Side-chain swaps in an antibody Fv against a peptidoglycan-binding protein

The surface this antibody covers on the peptidoglycan-binding protein of Inconstantimicrobium porci spans several helical stretches, a connecting loop and the C-terminal end of the chain shown. It mixes acidic and basic side chains with exposed backbone and hydrophobic patches.

Target sequence: MPYTKAYTESRFDPVKIANDYLNGDSKKIKQLQYILQALGYSFDKIDGICGPKTTKYIGELQKELGLNVDYKFGPHTIEKALALIKENW

Starting Fv: VH: EVQLLESGGGLVQPGGSLRLSCAASGFTKGYLQDSWVRQAPGKGLEWVSAIRPSGGLTYYADSVKGRFTISRDNSKNTLYLQMNSLRAEDTAVYYCVKRYNTGSGGELKFDYSWGRGTTVTVSS VL: QSVLTQPPSVSEAPGQRVTIACSGSSSNIGDYPVSWYQQLPGKAPTLLIYYNNQRASGVSDRFSGSKSGTSASLAISGLQSEDEADYYCAAEDGSAGNYVFGGGTKVTVL

All structures and binding outcomes here are computed, with nothing measured experimentally. Numbering runs sequentially along each chain rather than following an antibody scheme. Binder residues are labelled heavy-chain or light-chain, and unlabelled residues belong to the target. Each trial is built on and compared with the parent, meaning the best design so far.

1. Light-chain Tyr32Lys/Pro33Ile replaces a tyrosine resting on Lys53 and a proline lying against Ser42, Phe43 and Asp44. The variant is predicted to bind worse. The new lysine only grazes the target, the isoleucine keeps just Ser42, and light-chain Glu92 loses its hydrogen bond to that serine. Poorer loop packing and a positive charge near Lys53 may both contribute.

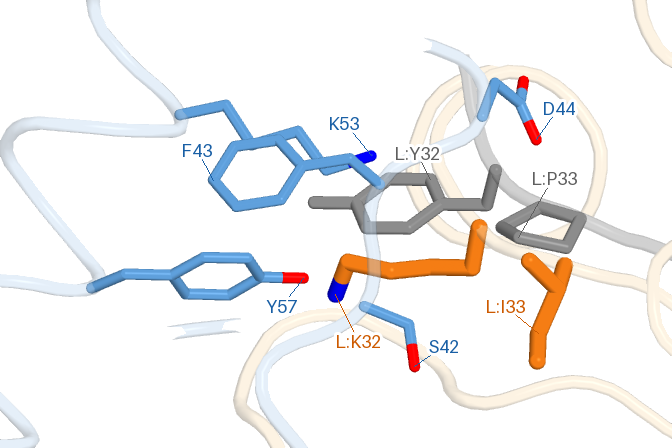
Light-chain Tyr32Lys/Pro33Ile near Ser42, Phe43, Asp44 and Lys53, with old side chains gray, new ones orange and target residues blue. Each close-up shows one of several predicted models, with close polar atoms joined by dashes; a bond that most other predictions lack is treated as absent in the text.

2. Heavy-chain Asn101Arg/light-chain Tyr32Met changes residues that touch Trp89 and Lys53, respectively. This pair comes out ahead in the prediction and becomes the parent. Both contacts survive, while the arginine adds a hydrogen bond to the Ala38 backbone and the methionine reaches Ser42. Flexible side chains seem to extend the interface, though neither swap can take sole credit.

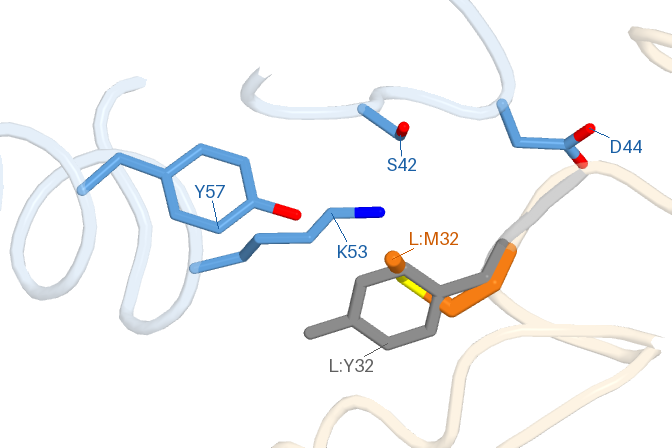
Light-chain Tyr32Met beside Ser42, Asp44, Lys53 and Tyr57.

3. Light-chain Asp31Val/Glu92Lys alters an aspartate that holds Lys53 by a salt bridge and a backbone hydrogen bond, and a glutamate bonded to Ser42. Predicted binding is far worse. The complex cannot be modelled reliably, so the new contacts are unknown. Removing acids and adding a base near Lys53 plausibly spoils the charge match.

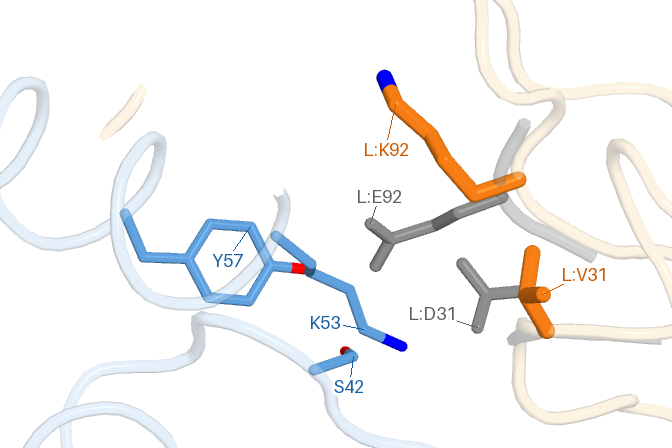
Light-chain Asp31Val/Glu92Lys laid onto the parent's pose, with Ser42, Lys53 and Tyr57.

4. Heavy-chain Phe110Arg/light-chain Met32Tyr exchanges a phenylalanine that skims Gln37 and the methionine against Ser42 and Lys53. The result is a poorer predicted binder. The arginine bonds to the Gln37 backbone, but the restored tyrosine packs only against Lys53. This fits a preference for methionine, although the arginine could carry its own cost.

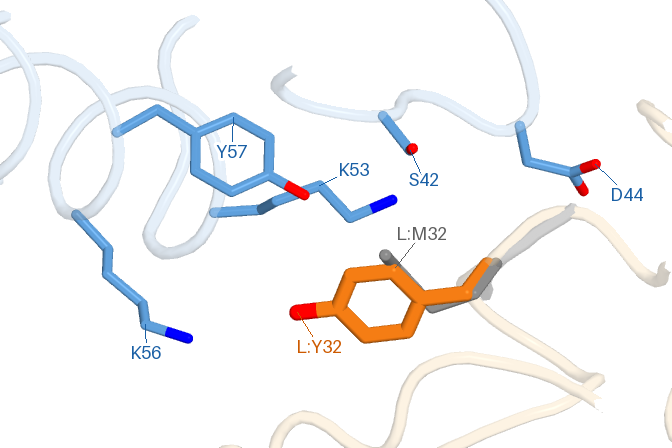
Light-chain Met32Tyr among Ser42, Lys53, Lys56 and Tyr57.

5. Heavy-chain Gly30Leu/Arg52Gln involves a glycine bonded backbone to backbone with Asn88, and an arginine that bonds to the Leu39 backbone, lies against Tyr41 and pairs with Glu64. The swaps are expected to reduce affinity. Leucine adds packing against Asn88, whereas glutamine keeps only a contact with Glu64. Losing the arginine's reach and charge is the likely cost, despite new hydrogen bonds nearby.

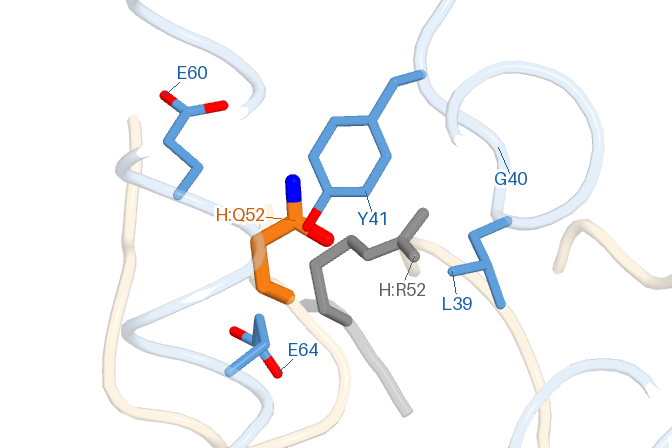
Heavy-chain Arg52Gln facing Leu39, Gly40, Tyr41 and Glu64.

6. Heavy-chain Leu108Tyr/light-chain Asn52Arg replaces a leucine nestled against Tyr34, Gln37 and Ala38, and an asparagine hydrogen-bonded to Asp44. The combination is expected to hurt. Tyrosine retains only Ala38, and the arginine forms a salt bridge with Asp44 but also approaches Lys45. Repulsion from that lysine and the lost packing may outweigh the new ion pair.

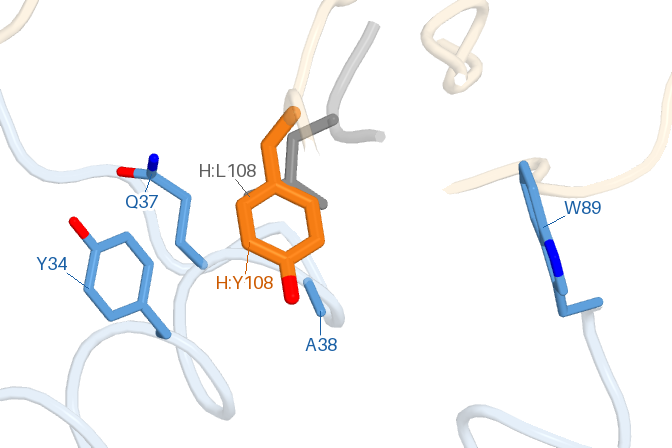
Heavy-chain Leu108Tyr with Tyr34, Gln37, Ala38 and Trp89.

7. In heavy-chain Tyr59Phe/light-chain Asn52His, the outgoing tyrosine brushes Glu60 and the asparagine bonds to Asp44. The variant comes out behind in the prediction. Phenylalanine remains a marginal contact, and histidine fails to keep the Asp44 bond. With trial 6, this suggests that the compact amide suits the aspartate.

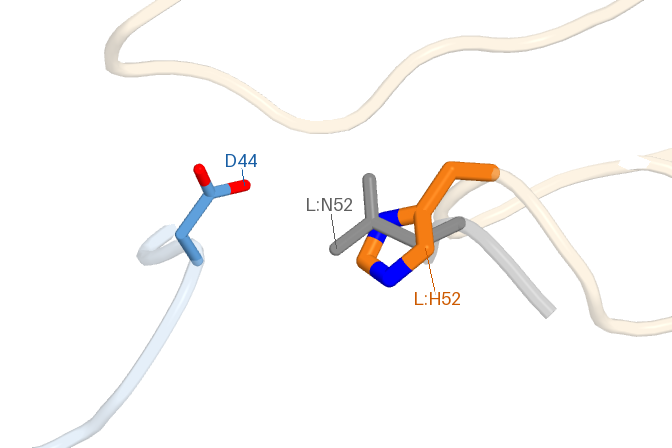
Light-chain Asn52His next to Asp44.

8. Heavy-chain Leu32Val/Ser54Tyr shortens a leucine on Leu39 and Gly40 and enlarges a serine on Glu64. Predicted binding is about the same, so the parent stays. Valine preserves the leucine's contacts, while tyrosine touches Glu64 and Leu84 and bonds to Asn88. The added contacts bring no evident gain, and the structure does not show why.

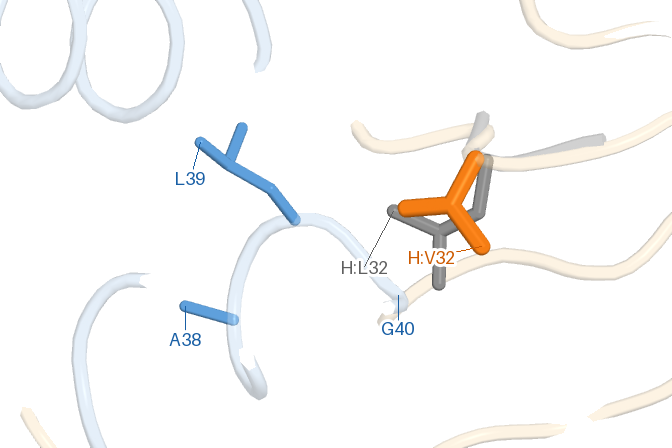
Heavy-chain Leu32Val beside Ala38, Leu39 and Gly40.

9. Heavy-chain Gly56Ala/Leu57Val changes a glycine at the edge of Lys63 and a leucine spanning Glu60, Lys63 and Glu64. These swaps are expected to enhance affinity and are carried forward. Alanine packs against Lys63 and bonds to it through its own backbone, and valine keeps the leucine's partners. Heavy-chain Ser54 and heavy-chain Tyr59 gain hydrogen bonds to Glu64 and Glu60, respectively, suggesting that CDR-H2 as a whole sits better on this helix.

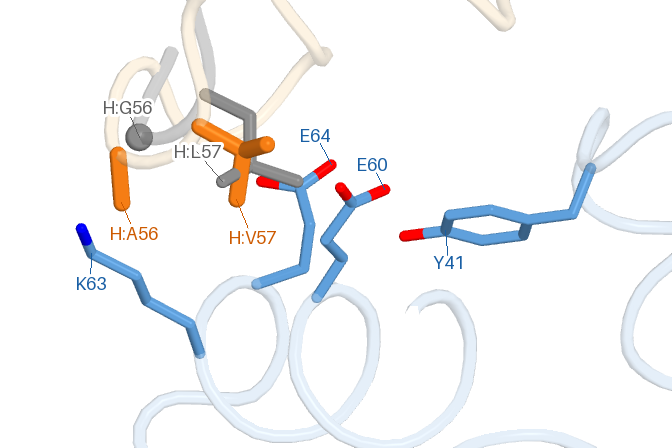
Heavy-chain Gly56Ala/Leu57Val along Glu60, Lys63 and Glu64.

10. Heavy-chain Arg52Gly/light-chain Asp31Thr removes the arginine contacting Leu39, Tyr41 and Glu64, along with the aspartate paired with Lys53. This is a far poorer predicted binder. Glycine hardly reaches Glu64, and threonine keeps the backbone hydrogen bond to Lys53 without the salt bridge. Weakening anchors on both chains at once probably explains the size of the drop.

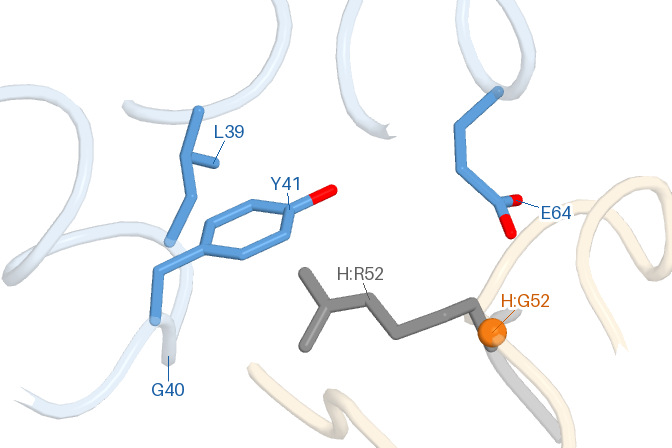
Heavy-chain Arg52Gly with Leu39, Gly40, Tyr41 and Glu64.

11. Heavy-chain Phe110Ala/light-chain Pro33Leu replaces the phenylalanine grazing Gln37 and the proline on Ser42, Phe43 and Asp44. The design is predicted to bind worse. Alanine makes no lasting contact, while leucine covers the same loop residues. However, light-chain Asp31 loses its salt bridge and light-chain Met32 leaves Ser42, so the rigid proline may help position its neighbours.

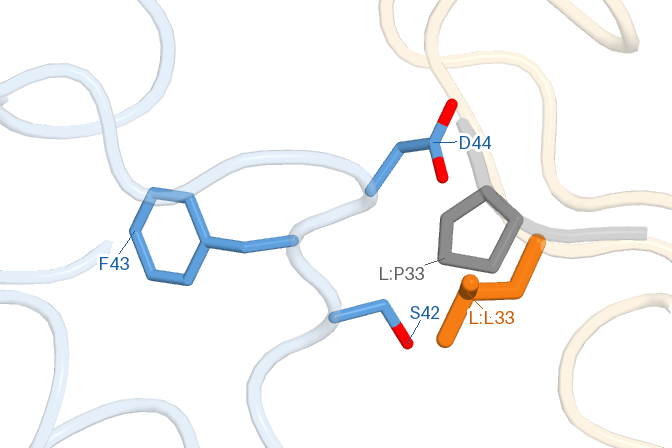
Light-chain Pro33Leu against Ser42, Phe43 and Asp44.

12. Heavy-chain Gly30Leu/Tyr31Glu alters the glycine whose backbone bonds to Asn88 and a tyrosine with no stable target contact. The pair is expected to help and gives the new parent. Leucine packs against Asn88 in place of that bond, the glutamate stays off the target, and CDR-H2 loses hydrogen bonds to Leu39 and Lys63. The contacts explain the gain only partly, and either swap could be responsible. Since trial 5 has the same leucine, heavy-chain Arg52Gln looks the likelier problem there.

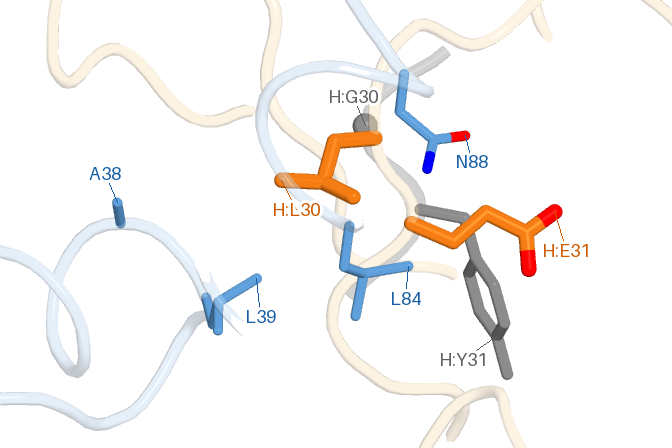
Heavy-chain Gly30Leu/Tyr31Glu near Ala38, Leu39, Leu84 and Asn88.

13. Heavy-chain Arg52Lys/light-chain Glu92Ser changes the arginine, now bonded to the Gly40 backbone and lying against Tyr41 and Glu64, and the glutamate bonded to Ser42. The prediction puts this variant behind. Lysine reproduces the arginine's contacts, but the new serine falls short of the target. The missing glutamate is the simplest explanation, even though heavy-chain Arg99 picks up a bond to Ser42.

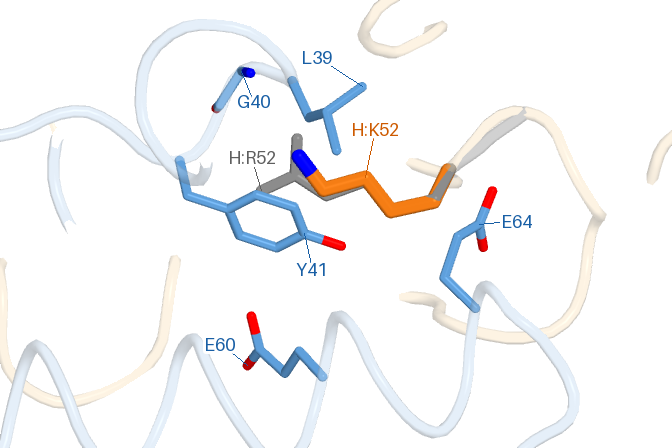
Heavy-chain Arg52Lys beside Gly40, Tyr41 and Glu64.

14. Heavy-chain Lys29Leu/Leu108Met replaces a lysine loosely touching Asn88 and Trp89, and a leucine on Gln37. Expected affinity is essentially unchanged, and neither swap is kept. The new leucine only brushes Asn88, while methionine contacts Gln37 and Ala38. That patch appears to accept either nonaromatic hydrophobic side chain.

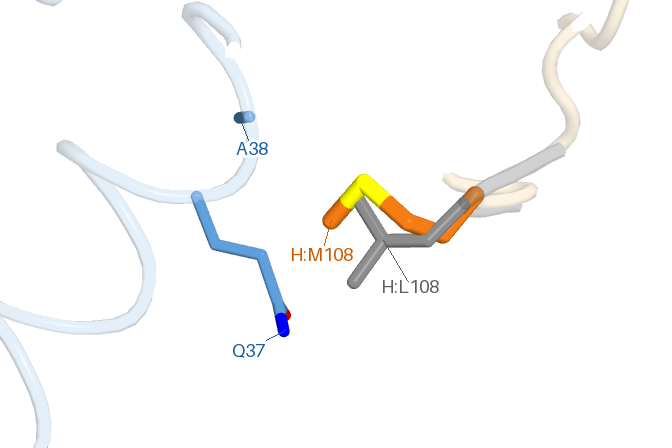
Heavy-chain Leu108Met at Gln37 and Ala38.

15. Heavy-chain Ser54Asp/Gly105Thr changes a serine hydrogen-bonded to the side chain and backbone of Glu64, and a glycine that skims Trp89. The swaps are expected to reduce affinity sharply. No trustworthy bound arrangement emerges, so contacts cannot explain the result. An aspartate facing Glu64 would probably be repelled, and threonine might also strain CDR-H3.

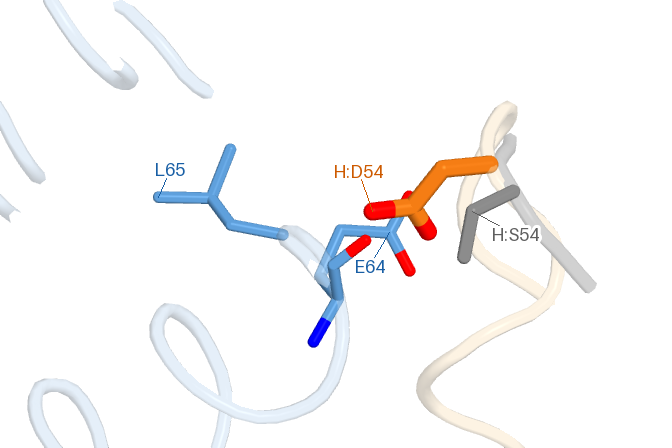
Heavy-chain Ser54Asp laid onto the parent's pose, with Glu64 and Leu65.

16. Heavy-chain Lys29Tyr/Gly105Ala involves the lysine on the fringe of Asn88 and Trp89, and the same glycine near Trp89. The prediction is roughly a tie, leaving the parent in place. Tyrosine finds no steady partner, and alanine rests against Trp89. A methyl group seems tolerated here, though that does not clear the branched threonine of trial 15.

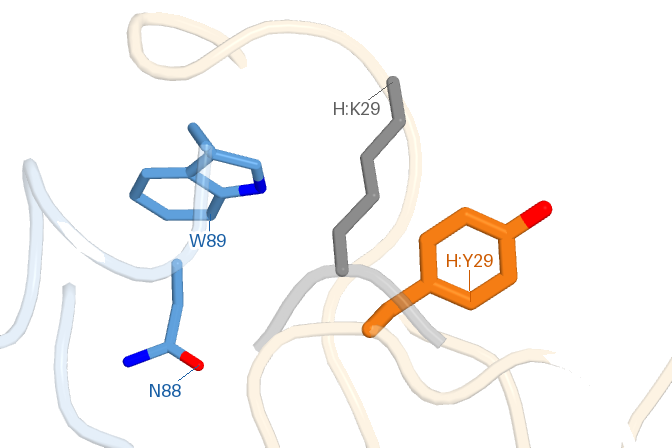
Heavy-chain Lys29Tyr near Asn88 and Trp89.

17. Heavy-chain Glu107Ile/light-chain Met32Arg exchanges a glutamate with no persistent target contact and the methionine on Ser42 and Lys53. The variant is predicted to bind worse. Isoleucine also stays off the target, while arginine gives up Ser42 and brings its charge close to Lys53. As with lysine in trial 1, a base seems ill suited to this position.

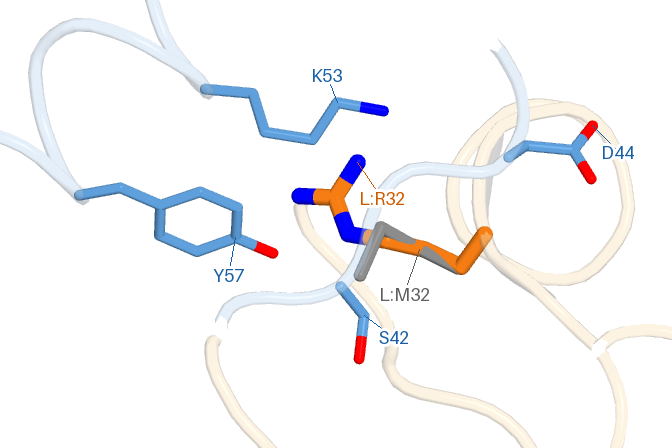
Light-chain Met32Arg among Ser42, Asp44, Lys53 and Tyr57.

18. Heavy-chain Pro53Tyr/Tyr59His replaces a proline just reaching Glu64 and a tyrosine that packs against and hydrogen-bonds to Glu60. Together they are expected to hurt. The new tyrosine's backbone bonds to Glu64, but histidine only grazes Lys56 and Glu60. Losing the hold on Glu60 may outweigh the salt bridge that heavy-chain Arg52 regains with Glu64.

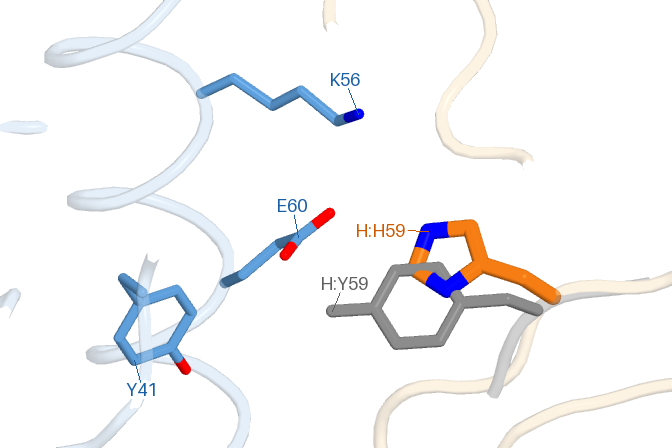
Heavy-chain Tyr59His with Tyr41, Lys56 and Glu60.

The best design overall comes from trial 12 and carries heavy-chain Gly30Leu/Tyr31Glu/Gly56Ala/Leu57Val/Asn101Arg and light-chain Tyr32Met. It is predicted to bind far better than the starting Fv, with a confidently modelled interface.

Final Fv: VH: EVQLLESGGGLVQPGGSLRLSCAASGFTKLELQDSWVRQAPGKGLEWVSAIRPSGAVTYYADSVKGRFTISRDNSKNTLYLQMNSLRAEDTAVYYCVKRYRTGSGGELKFDYSWGRGTTVTVSS VL: QSVLTQPPSVSEAPGQRVTIACSGSSSNIGDMPVSWYQQLPGKAPTLLIYYNNQRASGVSDRFSGSKSGTSASLAISGLQSEDEADYYCAAEDGSAGNYVFGGGTKVTVL

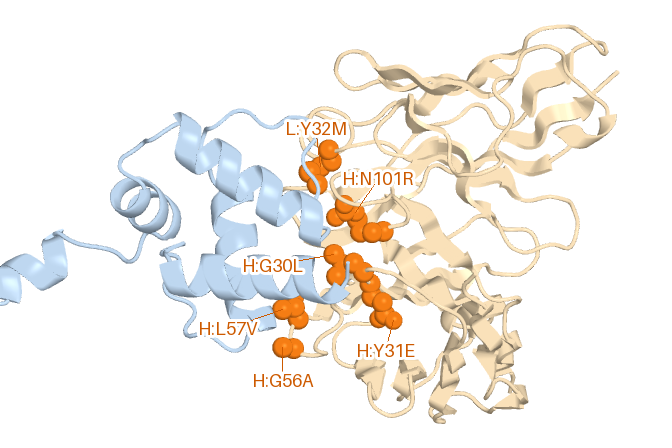
The whole final complex, with the target pale blue, the binder pale orange and side chains that differ from the start as orange spheres.

Because the swaps come in pairs, what this target wants at any single position remains an inference. Along the helix bearing Glu60, Lys63 and Glu64, the predictions favor compact side chains at heavy-chain Ala56 and heavy-chain Val57, flanked by hydrogen-bonding hydroxyls at heavy-chain Ser54 and heavy-chain Tyr59. They also favor a long basic residue, heavy-chain Arg52, reaching across Tyr41 to the Gly40 backbone. Aliphatic residues at heavy-chain positions 30, 32 and 108 cover Asn88, Leu39 and Gln37, while heavy-chain Arg101 bonds to the Ala38 backbone.

Around Lys53 and the loop from Ser42 to Asp44, the predictions favor an acid at light-chain position 31, followed by a neutral, flexible methionine and a proline. Light-chain Glu92 bonds to Ser42, and light-chain Asn52 and light-chain Lys67 engage Asp44. The predictions argue against placing positive charge beside Lys53 or Lys45, putting an acid opposite Glu64, or trimming the polar side chains that anchor either chain.